The target is a nicotinamidase-related amidase from Actinoplanes.

Target sequence: MDALVLIDLQNWITRMPLSPRHGAEIAARCATLAADSRAAGVPVWFVRYLDGLGPGADPAAPRNRIVSGLEVRPDEPVVTKYGLGAFDGTPLAGRLRTAGVTHVVLAGIALSHGVGVTAREAAALGFRVTVLEDATTSLSAEGHRQAVQVLKGLVTVTSSASWGVSQVEHISEP

Starting antibody Fv, numbered sequentially within VH and VL: VH: EVQLVESGGGLVQPGGSLRLSCAASGFTSSLYYTHWVRQAPGKGLEWVAGISGISGATYYADSVKGRFTISADTSKNTAYLQMNSLRAEDTAVYYCARDDFEGGDVETYWGQGTLVTVSS VL: DIQMTQSPSSLSASVGDRVTITCRASQDIDEFLAWYQQKPGKAPKLLISWADDLESGVPSRFSGSGSGTDFTLTISSLQPEDFATYYCQQSYLIPYTFGQGTKVEIK

Co-folded model of the target and the binder:
Amino acid sequence: MDALVLIDLQNWITRMPLSPRHGAEIAARCATLAADSRAAGVPVWFVRYLDGLGPGADPAAPRNRIVSGLEVRPDEPVVTKYGLGAFDGTPLAGRLRTAGVTHVVLAGIALSHGVGVTAREAAALGFRVTVLEDATTSLSAEGHRQAVQVLKGLVTVTSSASWGVSQVEHISEP
Amino acid sequence: EVQLVESGGGLVQPGGSLRLSCAASGFTSSLYYTHWVRQAPGKGLEWVAGISGISGATYYADSVKGRFTISADTSKNTAYLQMNSLRAEDTAVYYCARDDFEGGDVETYWGQGTLVTVSS
Amino acid sequence: DIQMTQSPSSLSASVGDRVTITCRASQDIDEFLAWYQQKPGKAPKLLISWADDLESGVPSRFSGSGSGTDFTLTISSLQPEDFATYYCQQSYLIPYTFGQGTKVEIK
């Protein structure tokens, strides 16, 4: 079973000077992916990052909220991570397996950091892994390009359109 | 402790050029965004240009696109605004501002501003 | 570009009054809205980020609300030091546009 896993689409993270794509663009792309996944019966999972002490550790602080346009549903999991990877030190792997997930489809921020590390962790844990590169961004265009090259040797790196969760195949059919 | 200091403002004729500097001190983060905001006398704030301290990517408001160039010298911790083909409507106090993302939070710092007067 | 429209452009109020300033975005900007205070001859000072998150050291009489396109700054009990011009700014998409400002004068 496929699951769309969206990484770190939080207010402060999407505000950063990201490249090659602006954070608002990625948030909007991921909101579309989430909506299309829900319509196709593909579960949507969210991962958020909490950094340090004080406001950085408060999940209720506005800066740490997942961008409201993602429209996180009460029945959609939100897993908190405190480091780069979403699996290490979290219940994510166990929860995905209990839900019957075997294929992790990743998008979010940043491919050169949390998304990339998460992709490598998921592969090492035996999941099939697809990264939707056009639904990711990084801290720099060079770092992004390097992350793509490394990940292509380890997991499937493709586009939102090529994954086709929405209506591409279904719309074409009589 | 942290400080942004603008310099390079002055009087210039229409069609002339001027280069503003924004010297940053006391900052340790590599995750930041530097931008220029201007304010014409008696008017509101207008965002002008920005540069990523990470990637060097640059952005401009339509009102200055093609005439102004933002740049940075990371070895000097200084951002620049090269202003060419100046017009009377470019007369303003120019503020340097910096968004600093250290510690997973956004802190915004402002300089004191430097006055640019474009007058014949 | 996202246009930010503030209302009113100016107001006069007495010490102790509740003051409300509104800001409307020309498109959905989520919660990516800041409020600034500016006193004559000074750089702008950030009061509120993320529409409702009060910056450290800002008095609790200031509050913000809203999401999407409609946002509000409230001063619950106006003080003499609150005489200033207030600006909203969106940080959803570049260019990070400001509202035209609201001048608050104390009677």

All structures and binding outcomes here are computed predictions, not laboratory measurements.

Q: VH Phe101 lies against the target's Arg15, Met16 and Pro17, and VL Phe32 against Thr14, Arg15 and Val67. Is changing VH phenylalanine 101 to valine and VL phenylalanine 32 to aspartate worthwhile for tighter binding?

A: No, predicted binding is far worse, and the complex cannot be modelled reliably. Losing both rings around Arg15 probably removes too much packing surface.

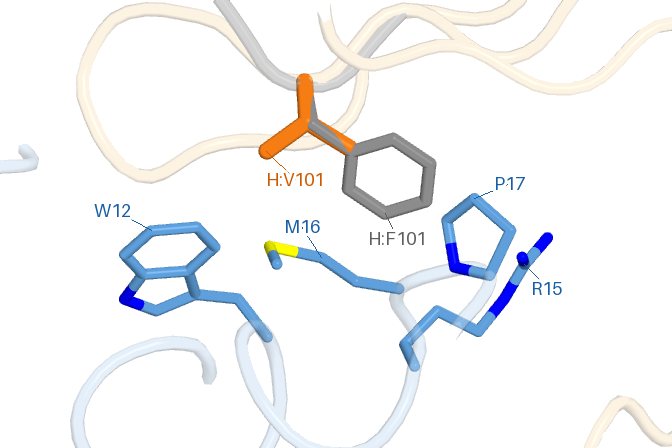
VH phenylalanine 101 to valine, overlaid on the starting pose near Arg15, Met16 and Pro17, with old side chain gray, new orange and target residues blue. Throughout, dashed lines are the polar contacts of just the one model drawn; a bond that most other predictions lack is treated as absent in the text.

Q: VL Trp50 touches the target's Asn11, Trp12, Arg15, Pro62 and Arg63, and VL Tyr92 touches Ala24. Do VL tryptophan 50 to methionine and VL tyrosine 92 to asparagine strengthen predicted binding?

A: No, it appears much weaker, again without a trustworthy pose. Flexible methionine may be unable to replace tryptophan's broad, flat face.

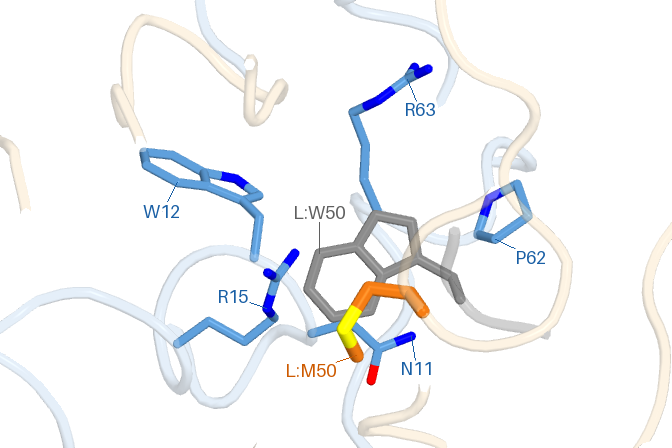
VL tryptophan 50 to methionine near target Trp12, Arg15 and Arg63.

Q: VH Ala57 has no steady contact, while the VH Gly104 backbone hydrogen-bonds to the target's Asp51 and Arg63. Would VH alanine 57 to aspartate with VH glycine 104 to serine be an upgrade?

A: Yes, a predicted upgrade, and this mutant becomes the current lead. VH Ser104 keeps the backbone bonds, adds a hydrogen bond to Asp51 and meets Trp12. VH Asp57 grazes Ser19. The small hydroxyl plausibly suits the acidic Asp51, though either mutation could contribute.

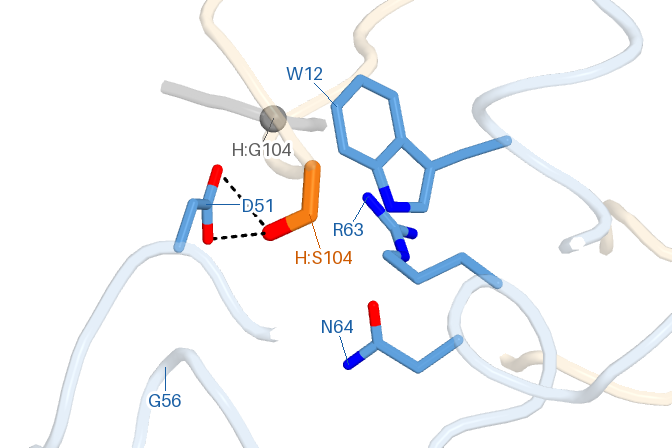
VH glycine 104 to serine near target Trp12, Asp51 and Arg63.

Q: VL Phe32 rests on the target's Arg15 and Val67, and VL Asp52 touches Pro62 and salt-bridges Arg65. Is VL phenylalanine 32 to serine with VL aspartate 52 to phenylalanine an upgrade or a downgrade?

A: A predicted downgrade. VL Ser32 makes no steady contact, and VL Phe52 keeps only Pro62. Losing packing and a charge pair together may explain it.

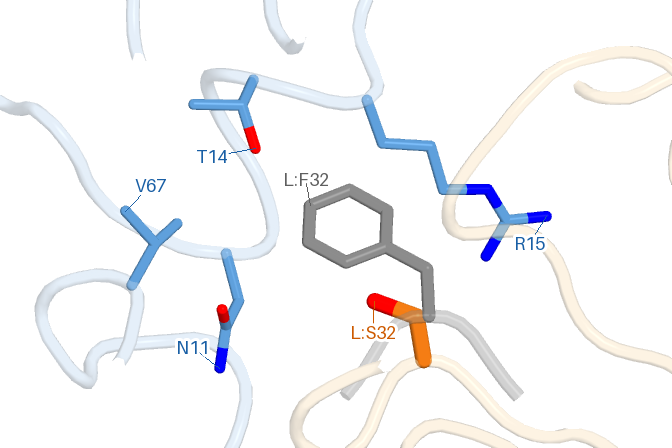
VL phenylalanine 32 to serine near target Arg15 and Val67.

Q: VH Ser52 brushes the target's Pro17, and VH Gly103 brushes Trp12 and Asp51. Is a mutant with VH serine 52 to arginine and VH glycine 103 to serine worth synthesizing?

A: No, it is expected to bind far worse. VH Arg52 gains packing against Pro17 and hydrogen bonds to His22 and the Leu18 backbone, which does not explain the drop. VH Ser103 adds nothing, and VH Ser104 loses a bond to Asp51, suggesting a disturbed CDR-H3 loop.

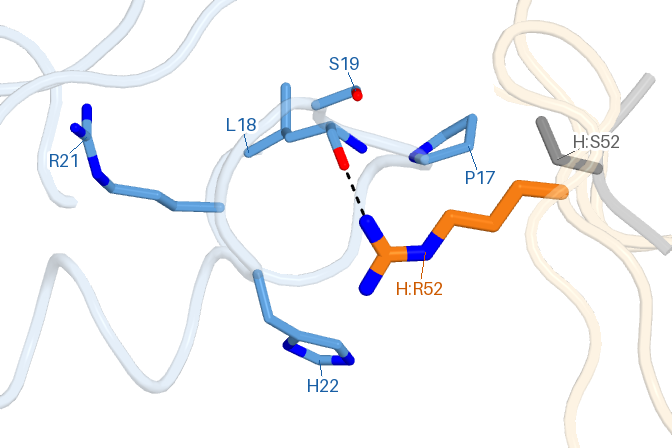
VH serine 52 to arginine near target Pro17, Leu18 and His22.

Q: VH Tyr33 covers the target's Met16 and Pro17, which VH Ser52 just reaches. Do VH tyrosine 33 to tryptophan and VH serine 52 to alanine strengthen predicted binding?

A: Yes, it appears stronger, and both mutations join the current lead. VH Trp33 hydrogen-bonds to the Arg15 backbone and contacts Pro17 and His22, while VH Ala52 settles against Pro17. Proline's nonpolar ring likely favors these neighbors, and tryptophan also supplies an NH donor.

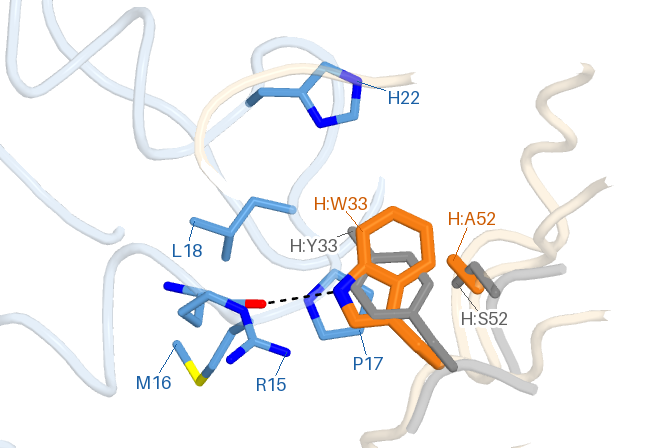
VH tyrosine 33 to tryptophan and serine 52 to alanine near target Arg15, Pro17 and His22.

Q: VH Trp33 engages the target's Arg15, Pro17 and His22, VH Tyr59 touches His22, and VH Asp99 salt-bridges Arg15. Suppose we change VH tryptophan 33 to glutamine, tyrosine 59 to isoleucine and aspartate 99 to tyrosine. Is that an upgrade?

A: No, a large predicted downgrade, with no dependable pose. Removing two contacting rings and Arg15's countercharge probably leaves this patch poorly held.

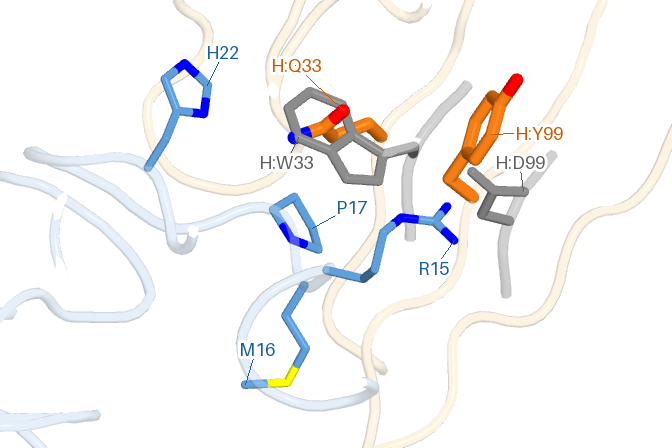
VH tryptophan 33 to glutamine and aspartate 99 to tyrosine, overlaid on the lead's pose near target Arg15 and Pro17.

Q: VH Asp99 salt-bridges the target's Arg15, and VL Glu55 does likewise with Arg63. Which way does binding move with VH aspartate 99 to asparagine and VL glutamate 55 to tyrosine?

A: Sharply down, as modelled. Neither replacement holds a steady contact, and VH Ser104 loses its bonds to Asp51. Asparagine nearly matches aspartate in shape, so lost charge is a likely cause, at either or both positions.

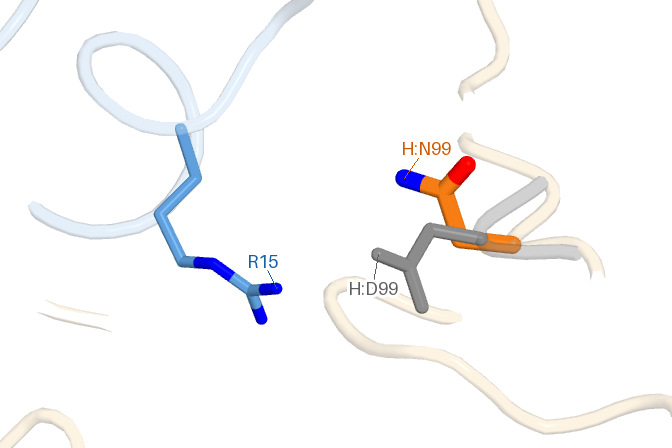
VH aspartate 99 to asparagine near target Arg15.

Q: VH Gly53 has no steady contact. VL Asp53 touches the target's Pro62 and binds Arg63 by salt bridge and backbone hydrogen bond, while VL Ile94 touches His22. Are VH glycine 53 to serine, VL aspartate 53 to glutamate and VL isoleucine 94 to phenylalanine worth making together?

A: Yes, predicted binding improves, and all three enter the current lead. VL Glu53 keeps the old interactions and adds packing against Arg63, perhaps through its extra methylene. VL Phe94 meets His22, and VH Ser53 skims Pro17. Their separate contributions are unknown.

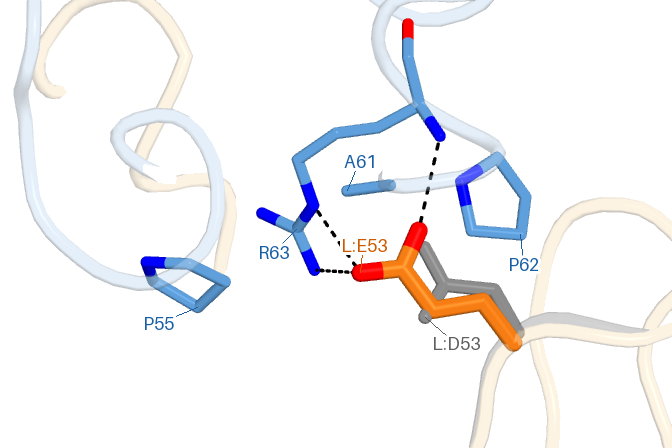
VL aspartate 53 to glutamate near target Pro62 and Arg63.

Q: VH Phe101 covers the target's Arg15 through Pro17, VH Gly103 skims Trp12, Asp51 and Leu53, and VL Glu53 pairs with Arg63. Do VH phenylalanine 101 to tyrosine, VH glycine 103 to histidine and VL glutamate 53 to valine strengthen predicted binding?

A: No, it appears far weaker. VH Tyr101 adds a hydrogen bond to the Arg15 backbone and VH His103 contacts Asp51, but VL Val53 keeps only Pro62, and VH Ser104 loses its bonds to Asp51 and Leu53. Those losses seem to dominate.

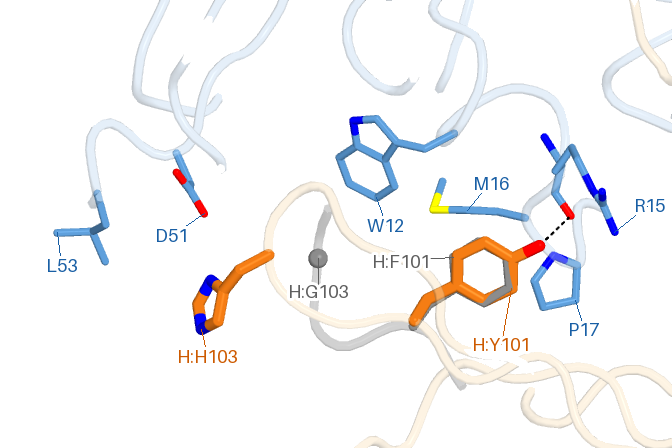
VH phenylalanine 101 to tyrosine and glycine 103 to histidine near target Arg15, Pro17 and Asp51.

Q: VH Gly103 lightly touches the target's Trp12, Asp51 and Leu53, and VL Ser91 grazes Arg15. Would VH glycine 103 to aspartate with VL serine 91 to arginine be an upgrade?

A: No, a steep predicted downgrade. VL Arg91 presses against Arg15, where like charges probably repel. VH Asp103 finds no steady partner, and VH Ser104 lets go of Trp12 and Asp51.

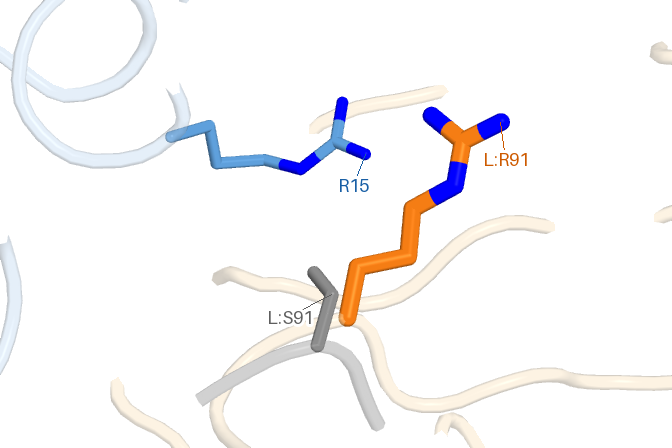
VL serine 91 to arginine near target Arg15.

Q: VL Glu31 hydrogen-bonds to the target's Asn11 and salt-bridges Arg65, while VL Phe32 lies against Thr14, Arg15 and Val67. Is VL glutamate 31 to tyrosine with VL phenylalanine 32 to asparagine an upgrade or a downgrade?

A: Neither; a predicted sideways move, leaving the current lead unchanged. VL Tyr31 leans on Pro62 and Arg65, while VL Asn32 only brushes Asn11 and Arg15. The new ring may offset what is lost.

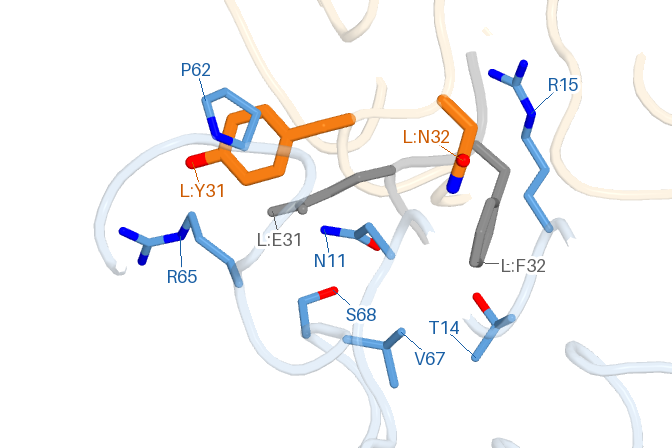
VL glutamate 31 to tyrosine and phenylalanine 32 to asparagine near target Arg15, Pro62 and Arg65.

Q: VH Trp33 engages the target's Arg15 through Pro17, VH Ser104 holds Trp12, Asp51, Leu53 and Arg63, and VH Val106 skims Trp12, Arg15 and Arg63. Is it worth changing VH tryptophan 33 to valine, serine 104 to tyrosine and valine 106 to aspartate?

A: No, expected binding is far worse. VH Asp106 gains a salt bridge to Arg63, but VH Val33 keeps only Pro17. VH Tyr104 lies against Pro55 and Gly56 without serine's hydrogen bonds, probably being too bulky for the original niche.

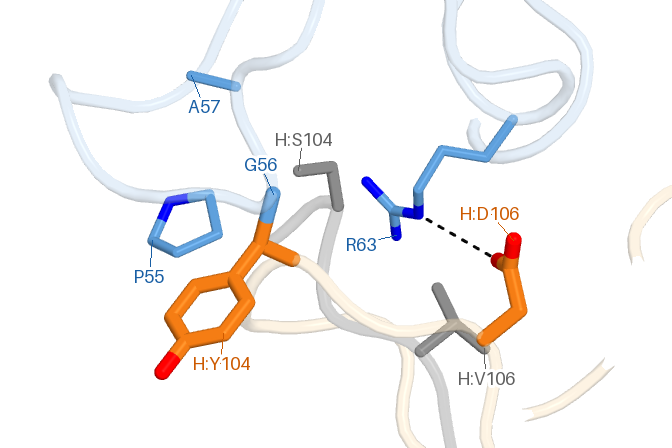
VH serine 104 to tyrosine and valine 106 to aspartate near target Pro55, Gly56 and Arg63, with the lead overlaid on the new pose.

Q: VL Asp52 touches the target's Pro62 and salt-bridges Arg65. VL Tyr92 touches Ala24, and its backbone hydrogen-bonds to His22. Do VL aspartate 52 to proline and VL tyrosine 92 to lysine strengthen predicted binding?

A: No, it appears comparable, so the current lead stays. VL Pro52 retains Pro62, and VL Lys92 just reaches His22 and Ala24. The lost interactions seem dispensable, perhaps because VL Glu31 also pairs with Arg65.

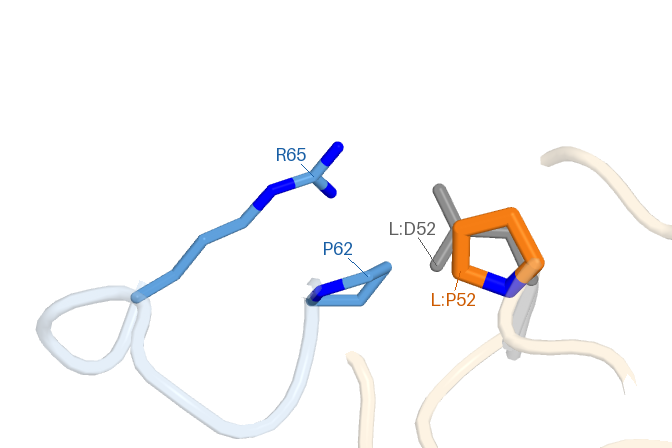
VL aspartate 52 to proline near target Pro62 and Arg65.

Q: VH Val106 skims the target's Trp12, Arg15 and Arg63, VL Trp50 covers these and Asn11, and VL Glu53 pairs with Arg63. Would VH valine 106 to aspartate, VL tryptophan 50 to leucine and VL glutamate 53 to isoleucine be an upgrade?

A: No, a major predicted downgrade. VH Asp106 bridges both arginines, but VH Asp99 loses its bridge to Arg15. VL Leu50 keeps only Asn11 and Arg15, and VL Ile53 touches Asn11 and Pro62. The new charge pairs apparently cannot replace the lost ring and original bridges.

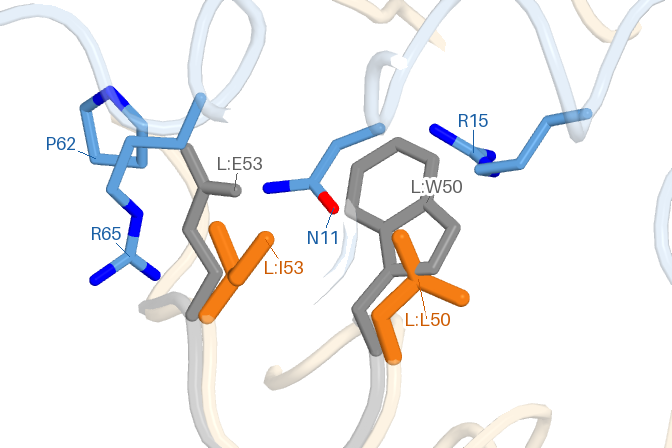
VL tryptophan 50 to leucine and glutamate 53 to isoleucine near target Asn11, Arg15 and Pro62, with the lead overlaid on the new pose.

Q: VH Asp57 hydrogen-bonds to the target's Ser19, VH Ser104 bonds to Asp51, Leu53 and Arg63, and VL Ser91 grazes Arg15. Do VH aspartate 57 to asparagine, VH serine 104 to aspartate and VL serine 91 to tyrosine make an upgrade or a downgrade?

A: A large predicted downgrade. VH Asn57 keeps its bond and VL Tyr91 meets Arg15, but VH Asp104 sits beside Asp51, where the two acids likely repel. VH contacts with Leu139 and Ser140 also disappear.

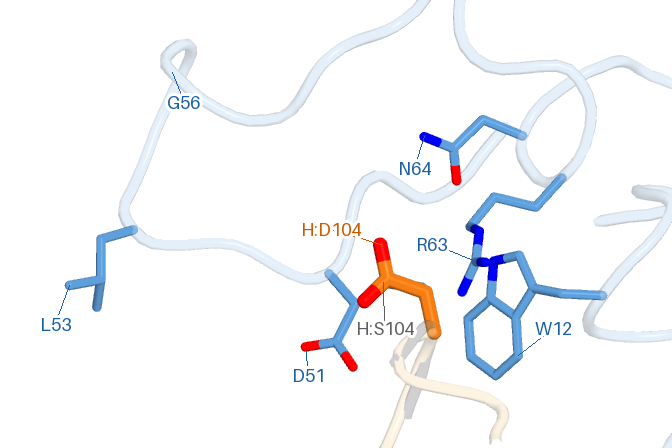
VH serine 104 to aspartate near target Trp12, Asp51 and Arg63.

Q: VH Gly103 skims the target's Trp12, Asp51 and Leu53, and VL Glu53 holds Pro62 and Arg63. Is VH glycine 103 to tyrosine with VL glutamate 53 to tyrosine worth synthesizing?

A: No, modelled binding is far worse. VH Tyr103 reaches Gly56, and VL Tyr53 keeps only Pro62, although VH Glu107 now pairs with Arg63. As with every replacement of VH Gly103, VH Ser104 loses hydrogen bonding to Asp51, suggesting the loop needs glycine's small size or flexibility.

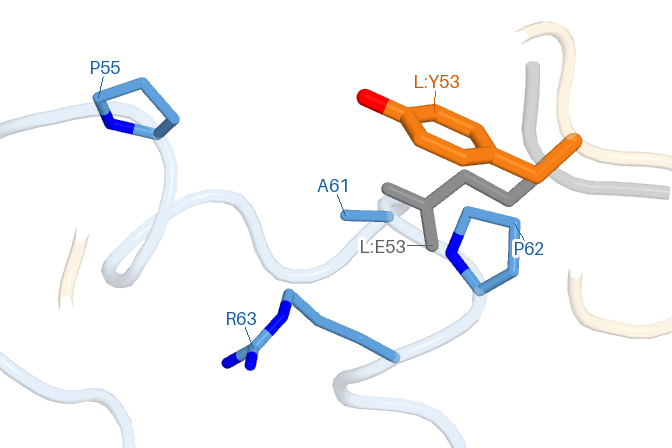
VL glutamate 53 to tyrosine near target Pro62 and Arg63.

The best design carries VH Trp33, Ala52, Ser53, Asp57 and Ser104 with VL Glu53 and Phe94, and is predicted to bind far better than the start.

Final sequence: VH: EVQLVESGGGLVQPGGSLRLSCAASGFTSSLYWTHWVRQAPGKGLEWVAGIASISGDTYYADSVKGRFTISADTSKNTAYLQMNSLRAEDTAVYYCARDDFEGSDVETYWGQGTLVTVSS VL: DIQMTQSPSSLSASVGDRVTITCRASQDIDEFLAWYQQKPGKAPKLLISWADELESGVPSRFSGSGSGTDFTLTISSLQPEDFATYYCQQSYLFPYTFGQGTKVEIK

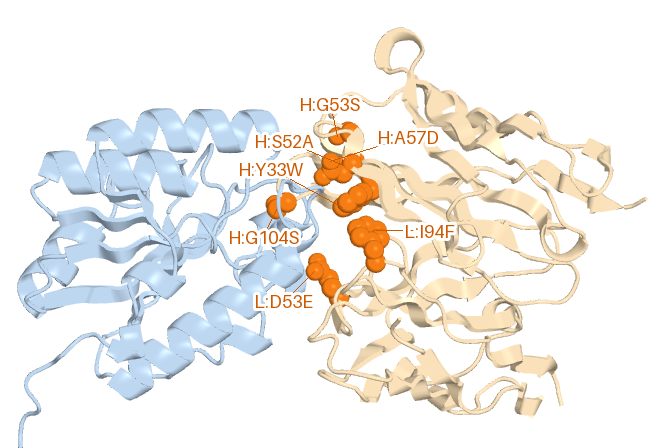
The final complex, target pale blue and antibody pale orange, with mutated side chains as orange spheres.

Since mutations always came in groups, the preferences at single positions are inferences. The predictions favor aromatic rings around the target's Trp12 and Arg15 through Pro17, supplied by VH Trp33, VH Phe101 and VL Trp50. They favor acids facing its arginines, with VH Asp99 at Arg15 and VL Glu53 at Arg63. Beside Asp51, they favor VH Gly103 followed by a small hydrogen-bonding residue, VH Ser104. VL positions 31, 32, 52 and 92 look more tolerant, depending on the accompanying mutation.

The predictions argue against shrinking the central rings, neutralizing those acids, putting positive charge beside Arg15 or negative charge beside Asp51, and adding bulk at VH 103 or 104.